# Antibody Fv swaps against UPF0235 protein GH146_00215

Target, UPF0235 protein GH146_00215: MRLQETAQGVVLDVYVKPNSKEFRLELDEGELVVLCREAPVKGKVNKELLKKFSRLFGRKVELVSGFTSRQKKFLISDIEVDEVNRILASASNTR

Starting Fv, numbered sequentially along each chain: VH: EVQLLESGGGLVQPGGSLRLSCAASGFLSNFPVMNWVRQAPGKGLEWVSSIRLSSGRIYYADSVKGRFTISRDNSKNTLYLQMNSLRAEDTAVYYCAGPLRDSNDDVWGQGTTVTVSS VL: DIQMTQSPSSLSASVGDRVTITCRSSQRVEMVTNWYQQKPGKAPKLLIFVNSKLASGVPSRFRGSGSETDFTLTISGLQPEDSATYYCQQDDGSSYTFGGGTKVEIK

Co-folded model of the target and the binder:
């Protein structure tokens, strides 16, 4: 499961594909794949992800693991898993 | 500042019942999750029960399932723990606690003591 | 319920030392670990949440790390006020199980 509900919010597990032509969310067999425009150099992908996720969820978003890995975990504060699922379903359908 | 205050502890015989209260000085909605946590004399912390205040989902430790019921009254900003079929091993200080919304902090009450003894 | 094994149960160290406390869960499922400090006669206080994030007002000498089943709390540069009992807590979204605790004493 790519979503983990905690007392502080939801931990989102993502696999990142850098150097893409567009920023895009794909749901692939229960895994969230995120296409990022930025190159995989020193924090640029992480900055793009934090910016896009903060806008998408309307909550504080922090990177909690995977700082140098394509497999990353983010904490989305003050949200529940049902709302995260709703937002992700909407975003993967419309871009 | 949001504060939590537990009450309702006391001395009760085995098989008896008590209801604990946890009053918040602000809105309960400031807490995404509220917990009851207990600590027996000289022992460690033991999680008892939780409620997610937005969804209403409730969880219990195996040691209390079927005997304890967590609930809340949003109009009174109060969390409750109804404890039935009490046993000697339920003797503890009971805390209510939860993370504070929009914060990297949590809030704990000072605890209320429950003693289950013949 | 998930079982949490915390070690050591107690330790004694000098001011300035680096101490490490470990917490191991019985299951290899997705979970986060929180860490609490409790001084005698006081309610517990959150130190670390979601493995590594510092709670408000917690000094940077406290650090949380780990993943899967093995989690650690590290205190670098131990101070006299760090004398307390420390608890890990596993949060899997439905249960919030505490470890057995580690009493830290200053020599």
């Amino acid at each position: 499961m790519r979503l983990q509900e905690t007392a502080q919010g939801v931990v989102l597990d993502v696999y990142v594909k850098p150097n893409s032509k567009e920023f895009r969310l794909e749901l692939d067999e229960g895994e969230l794949v995120v296409l990022c425009r930025e190159a995989p150099v020193k924090g640029k992908v992480n900055k793009e992800l934090l910016k896009k996720f903060s806008r998408l969820f309307g909550r504080k978003v922090e990177l909690v693991s995977g700082f140098t890995s394509r497999q990353k975990k983010f904490l989305i504060s003050d949200i529940e898993v049902d709302e995260v699922n709703r937002i992700l379903a909407s975003a993967s359908n419309t871009r | 500042e949001v504060q939590l205050l537990e009450s309702g502890g006391g001395l009760v015989q085995p098989g008896g019942s008590l209801r604990l209260s946890c009053a918040a000085s602000g809105f309960l909605s400031n807490f995404p999750v509220m917990n009851w946590v207990r600590q027996a004399p000289g022992k460690g912390l033991e999680w008892v029960s939780s409620i997610r205040l937005s969804s209403g989902r409730i969880y219990y430790a195996d040691s209390v399932k079927g005997r304890f019921t967590i609930s809340r009254d949003n109009s009174k900003n109060t969390l409750y723990l109804q404890m039935n079929s009490l046993r000697a091993e339920d003797t503890a200080v009971y805390y209510c606690a939860g993370p504070l919304r929009d914060s990297n902090d949590d809030v704990w009450g000072q605890g209320t003591t429950v003693t289950v003894s013949s | 319920d998930i079982q949490m094994t915390q070690s050591p149960s107690s330790l004694s160290a000098s001011v300035g030392d680096r101490v490490t406390i470990t917490c191991r869960s019985s299951q290899r499922v997705e979970m986060v670990t929180n860490w609490y400090q409790q001084k005698p006669g006081k309610a517990p206080k959150l130190l670390i949440f979601v493995n590594s994030k510092l709670a408000s007002g917690v000094p940077s000498r406290f650090r949380g790390s780990g993943s899967e089943t093995d989690f650690t709390l590290t205190i670098s540069g131990l101070q006299p006020e760090d004398s307390a009992t420390y608890y890990c807590q596993q949060d899997d979204g439905s249960s919030y199980t505490f470890g057995g605790g580690t009493k830290v004493e200053i020599k």

All structures and binding changes here are predictions, not measurements.

## Step 1: light Ser52Arg

Carrying light Ser52Arg, the binder is predicted to hold the target more weakly than the starting design does. In CDR-L2, serine only grazes target Val64, whereas arginine hydrogen-bonds to its backbone. Heavy Arg57 also gains a salt bridge to target Asp82. These contacts do not explain the decline, and serine stays.

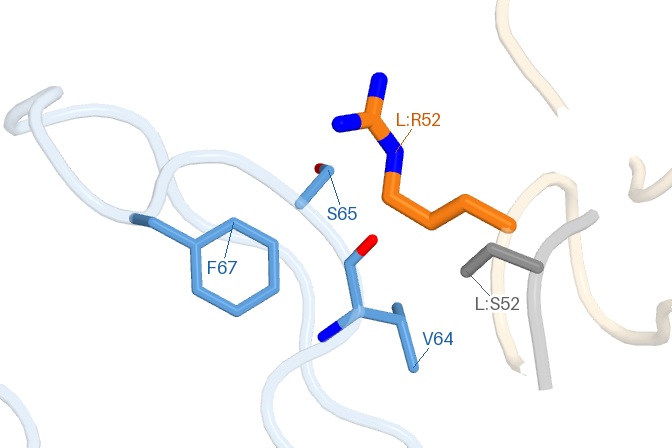
Light Ser52Arg near target Val64, Ser65 and Phe67, with the old side chain gray, the new one orange and the target blue. Dashes in these pictures mark polar contacts in a single prediction; only those that persist from model to model count as bonds in the text.

## Step 2: light Asp92Pro

Light Asp92Pro weakens predicted binding and is dropped. The CDR-L3 aspartate lightly contacts target Gln4 and Glu5, and proline brushes only Glu5. Proline restricts the backbone and has no amide hydrogen to donate, which may suit this loop poorly.

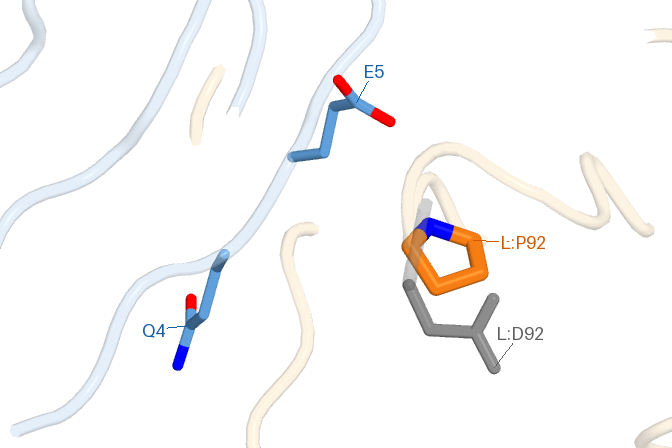
Light Asp92Pro beside target Gln4 and Glu5.

## Step 3: heavy Pro32Ile/Arg52Ser and light Gly93Asn

When heavy Pro32Ile/Arg52Ser and light Gly93Asn are introduced, predicted binding falls sharply, and all three are discarded. Beforehand, heavy Pro32 skims target Ala7 and Asp78, heavy Arg52 bonds to target Glu5 and the Thr6 backbone, and light Gly93 pairs backbones with target Glu5. The variant cannot be placed reliably on the target, so its contacts are unknown and no single swap can be blamed.

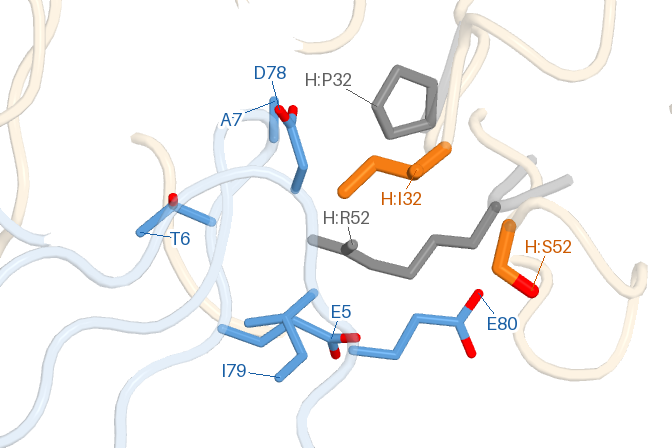
Heavy Pro32Ile/Arg52Ser with target Glu5, Thr6, Ala7, Asp78 and Glu80.

## Step 4: heavy Pro32Arg

With heavy Pro32Arg, the interaction is predicted to be favoured, and this becomes the working design. Where the CDR-H1 proline hardly reaches target Ala7 and Asp78, arginine lies against target Gln8 and forms a salt bridge with Asp78. A long, positive side chain probably suits this acidic surface, even though heavy Arg57 loses its bridge to target Glu80.

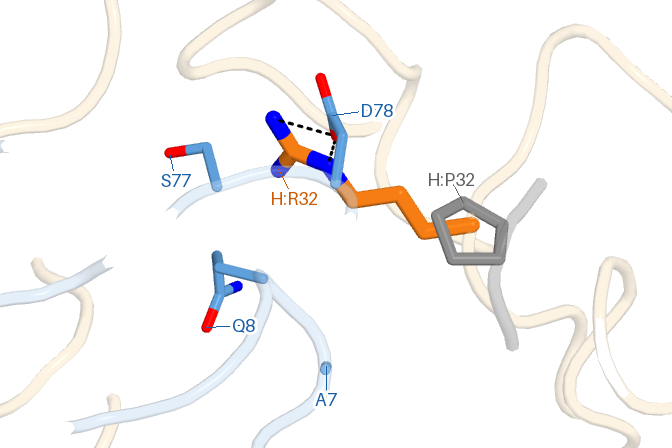
Heavy Pro32Arg near target Ala7, Gln8 and Asp78.

## Step 5: light Val50Ile

Carrying light Val50Ile, the binder forms a weaker modelled interaction than the working design, so valine stays. This CDR-L2 valine rests on target Val64 and Leu75. Isoleucine keeps Val64 but trades Leu75 for Thr6 and Val11, while light Tyr96 loses contact with target Ala7. The extra methylene may disturb an already snug hydrophobic fit.

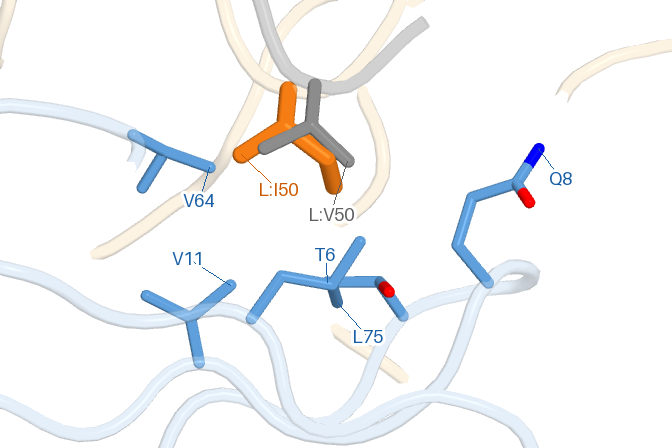
Light Val50Ile among target Thr6, Val11, Val64 and Leu75.

## Step 6: light Glu30Gly

Light Glu30Gly has essentially no effect on predicted binding and is not adopted. Both residues hydrogen-bond to target Gln4 through the CDR-L1 backbone. Glycine gives up a salt bridge with target Lys73 but removes a negative charge near target Asp13, and heavy Arg57 regains its bridge to target Glu80. These changes plausibly cancel.

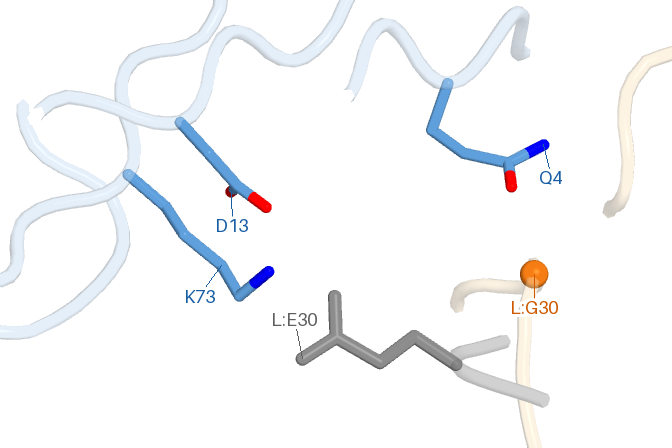
Light Glu30Gly with target Gln4, Asp13 and Lys73.

## Step 7: heavy Arg52Ser

When heavy Arg52Ser enters the working design alone, predicted binding declines steeply, and arginine stays. The CDR-H2 arginine forms salt bridges with target Glu5 and Glu80 and a hydrogen bond to the Thr6 backbone. Serine, probably too short, makes no lasting contact. Heavy Arg32 picks up target Glu5, but heavy Val33 loses target Ala7 and heavy Ser54 loses its bond to target Glu80.

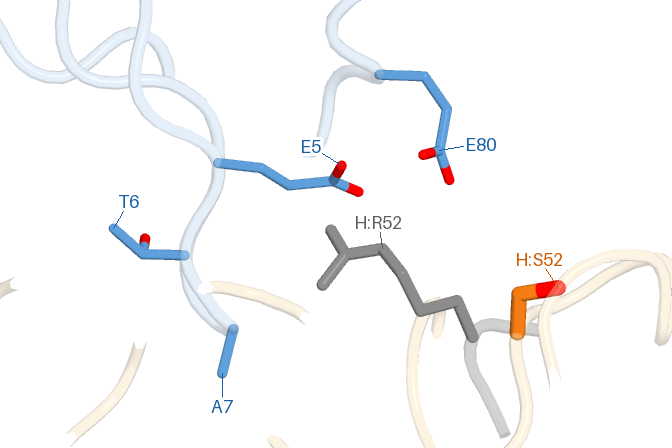
Heavy Arg52Ser near target Glu5, Thr6 and Glu80.

## Step 8: heavy Val33Asn and light Asn34Gln/Tyr96Phe

With heavy Val33Asn and light Asn34Gln/Tyr96Phe, the interaction is predicted to be disfavoured, and none is kept. Heavy position 33, in CDR-H1, exchanges packing against target Ala7 for a hydrogen bond to its backbone. Light Phe96 and heavy Pro99 also loosen around that alanine, while light position 34 stays marginal to target Gln8. Poorer enclosure of Ala7 may be the cost, though the swaps cannot be separated.

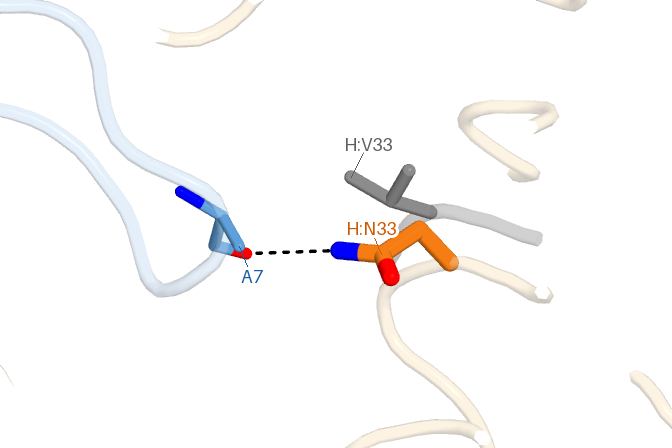
Heavy Val33Asn beside target Ala7.

## Step 9: heavy Arg52Trp

Carrying heavy Arg52Trp, the binder is expected to bind less well than the working design, which stands. Tryptophan covers target Glu5, Thr6 and Glu80 but makes none of arginine's polar bonds, and heavy Ser54 loses its bond to target Glu80. Despite added contacts from heavy Arg32 and Arg57, bulk seems a poor substitute for polar pairing here.

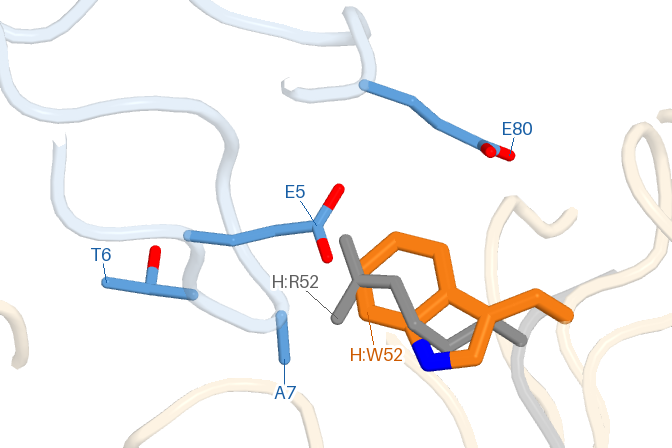
Heavy Arg52Trp against target Glu5, Thr6 and Glu80.

## Step 10: light Gly93Ile

Light Gly93Ile lowers predicted affinity and is set aside. Isoleucine preserves the backbone hydrogen bond between CDR-L3 and target Glu5 and adds packing there, but light Tyr96 comes away from target Ala7. A branched side chain may shift a loop that sits better with glycine.

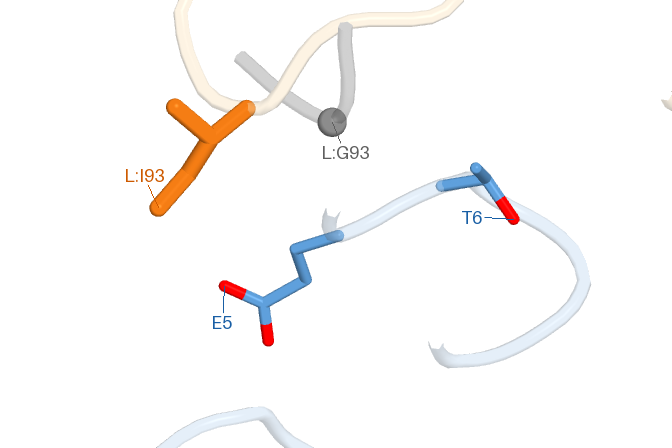
Light Gly93Ile next to target Glu5 and Thr6.

## Step 11: light Gly93Leu

When light Gly93Leu is introduced, modelled binding drops markedly, so glycine stays. Leucine presses against target Glu5 and Thr6, but the backbone hydrogen bond disappears and light Tyr96 again loses target Ala7. Losing that bond may explain why leucine fares worse than isoleucine.

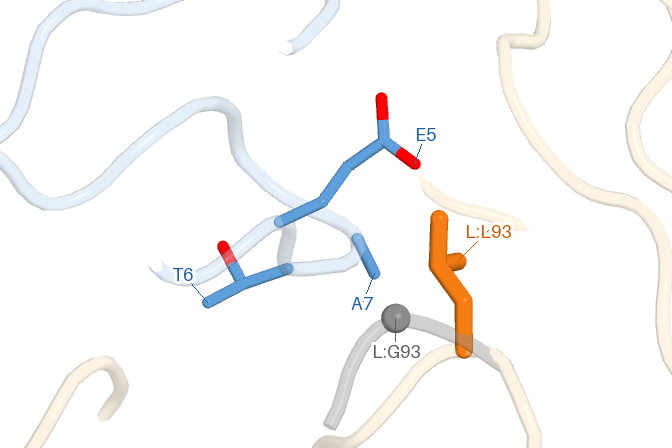
Light Gly93Leu near target Glu5, Thr6 and Ala7.

## Step 12: heavy Val33Ser

With heavy Val33Ser, the interaction is predicted to be strongly disfavoured, and valine stays. Valine sits against target Ala7, which serine scarcely reaches, and heavy Asp102 loses its backbone hydrogen bond to target Asp78. As step 8 also suggests, the alanine's methyl group appears to need a nonpolar partner.

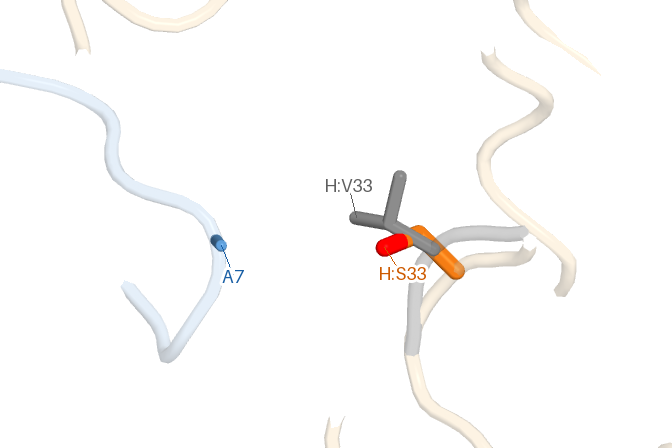
Heavy Val33Ser beside target Ala7.

## Step 13: light Asp92Asn

Carrying light Asp92Asn, the binder forms a stronger predicted interaction and becomes the working design. Aspartate only brushes target Glu5, whereas asparagine hydrogen-bonds to target Gln4 through its own backbone. Removing a negative charge near Glu5 while keeping a similar shape, as proline does not, may let the loop settle closer.

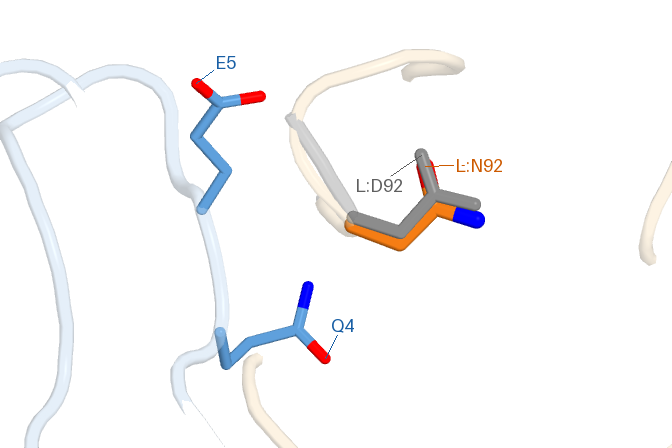
Light Asp92Asn beside target Gln4 and Glu5.

## Step 14: heavy Arg52Asn/Ser55Thr and light Met31Leu

Heavy Arg52Asn/Ser55Thr with light Met31Leu improves predicted binding, and all three join the working design. Heavy Asn52 replaces arginine's network with a hydrogen bond to target Glu80, and heavy Thr55 leans on that glutamate, which serine only skimmed. Light position 31 remains peripheral to target Gln4.

Heavy Arg32 leaves target Gln8 and takes over the bonds to target Glu5 and the Thr6 backbone. Heavy Arg101 gains a salt bridge to target Asp78, while heavy Ser54 and Asp102 lose hydrogen bonds. This redistribution may make Arg52 dispensable, but no swap can be credited alone.

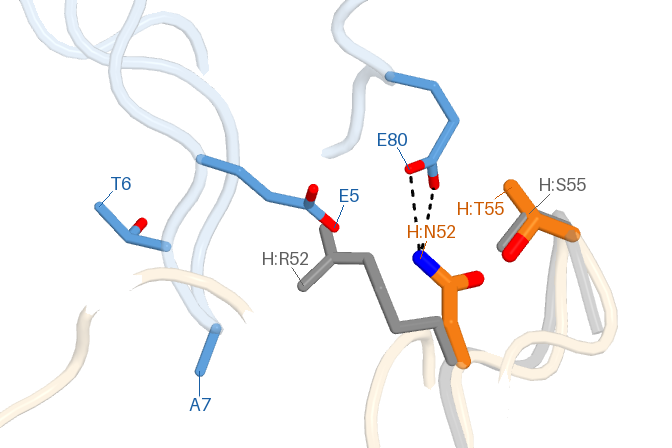
Heavy Arg52Asn/Ser55Thr near target Glu5, Thr6 and Glu80.

## Step 15: heavy Ser103Ile/Asn104Asp and light Asn92Leu

When heavy Ser103Ile/Asn104Asp and light Asn92Leu are introduced, predicted binding declines, and the set is dropped. In CDR-H3, Ile103 loses serine's faint contact with target Lys60. Heavy Asp104 turns a hydrogen bond to that lysine into a salt bridge but sits near the like-charged target Glu62. Light Leu92 and Gly93 lose their backbone bonds to target Gln4 and Glu5. Repulsion and lost pairing could both contribute.

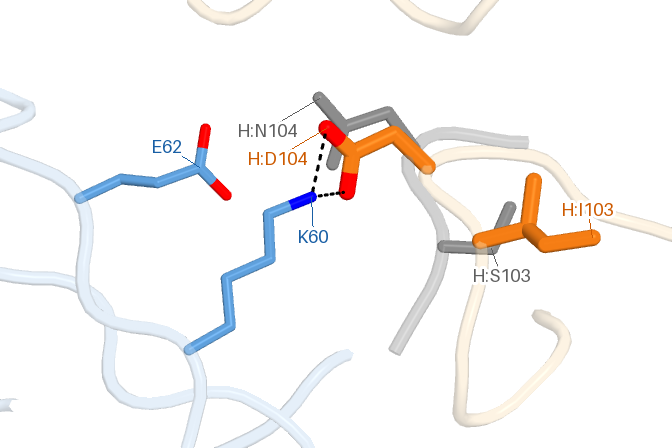
Heavy Ser103Ile/Asn104Asp with target Lys60 and Glu62.

## Final design

The best design comes from step 14 and carries heavy Pro32Arg/Arg52Asn/Ser55Thr and light Met31Leu/Asp92Asn. It is predicted to bind far better than the start, with a confidently modelled interface.

Final sequence: VH: EVQLLESGGGLVQPGGSLRLSCAASGFLSNFRVMNWVRQAPGKGLEWVSSINLSTGRIYYADSVKGRFTISRDNSKNTLYLQMNSLRAEDTAVYYCAGPLRDSNDDVWGQGTTVTVSS VL: DIQMTQSPSSLSASVGDRVTITCRSSQRVELVTNWYQQKPGKAPKLLIFVNSKLASGVPSRFRGSGSETDFTLTISGLQPEDSATYYCQQDNGSSYTFGGGTKVEIK

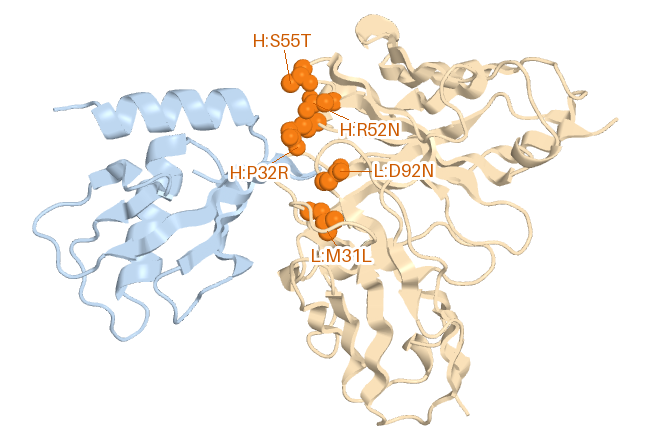
The final complex, with the target pale blue, the binder pale orange and side chains that differ from the start as orange spheres.

## What this target wants

The predictions favour positive and polar side chains facing target Glu5, Asp78, Glu80 and Asp82. Heavy Arg32 is central, supported by Arg57 and Arg101. Heavy position 52 does best with a polar group that reaches this patch, either arginine or, alongside the other step 14 swaps, asparagine. Serine and tryptophan fare worse.

Target Ala7 favours close nonpolar packing from heavy Val33, heavy Pro99 and light Tyr96. Target Val64 and Leu75 suit the compact light Val50, with light Lys53 pairing with nearby target Glu62. Along target Gln4 and Glu5, the models prefer backbone hydrogen bonds from a neutral light Asn92 and an unencumbered light Gly93.

The predictions argue against polar replacements for heavy Val33, proline at light 92, arginine at light 52 and added bulk at light 50 or 93. A new contact is of little use if it unsettles those around it.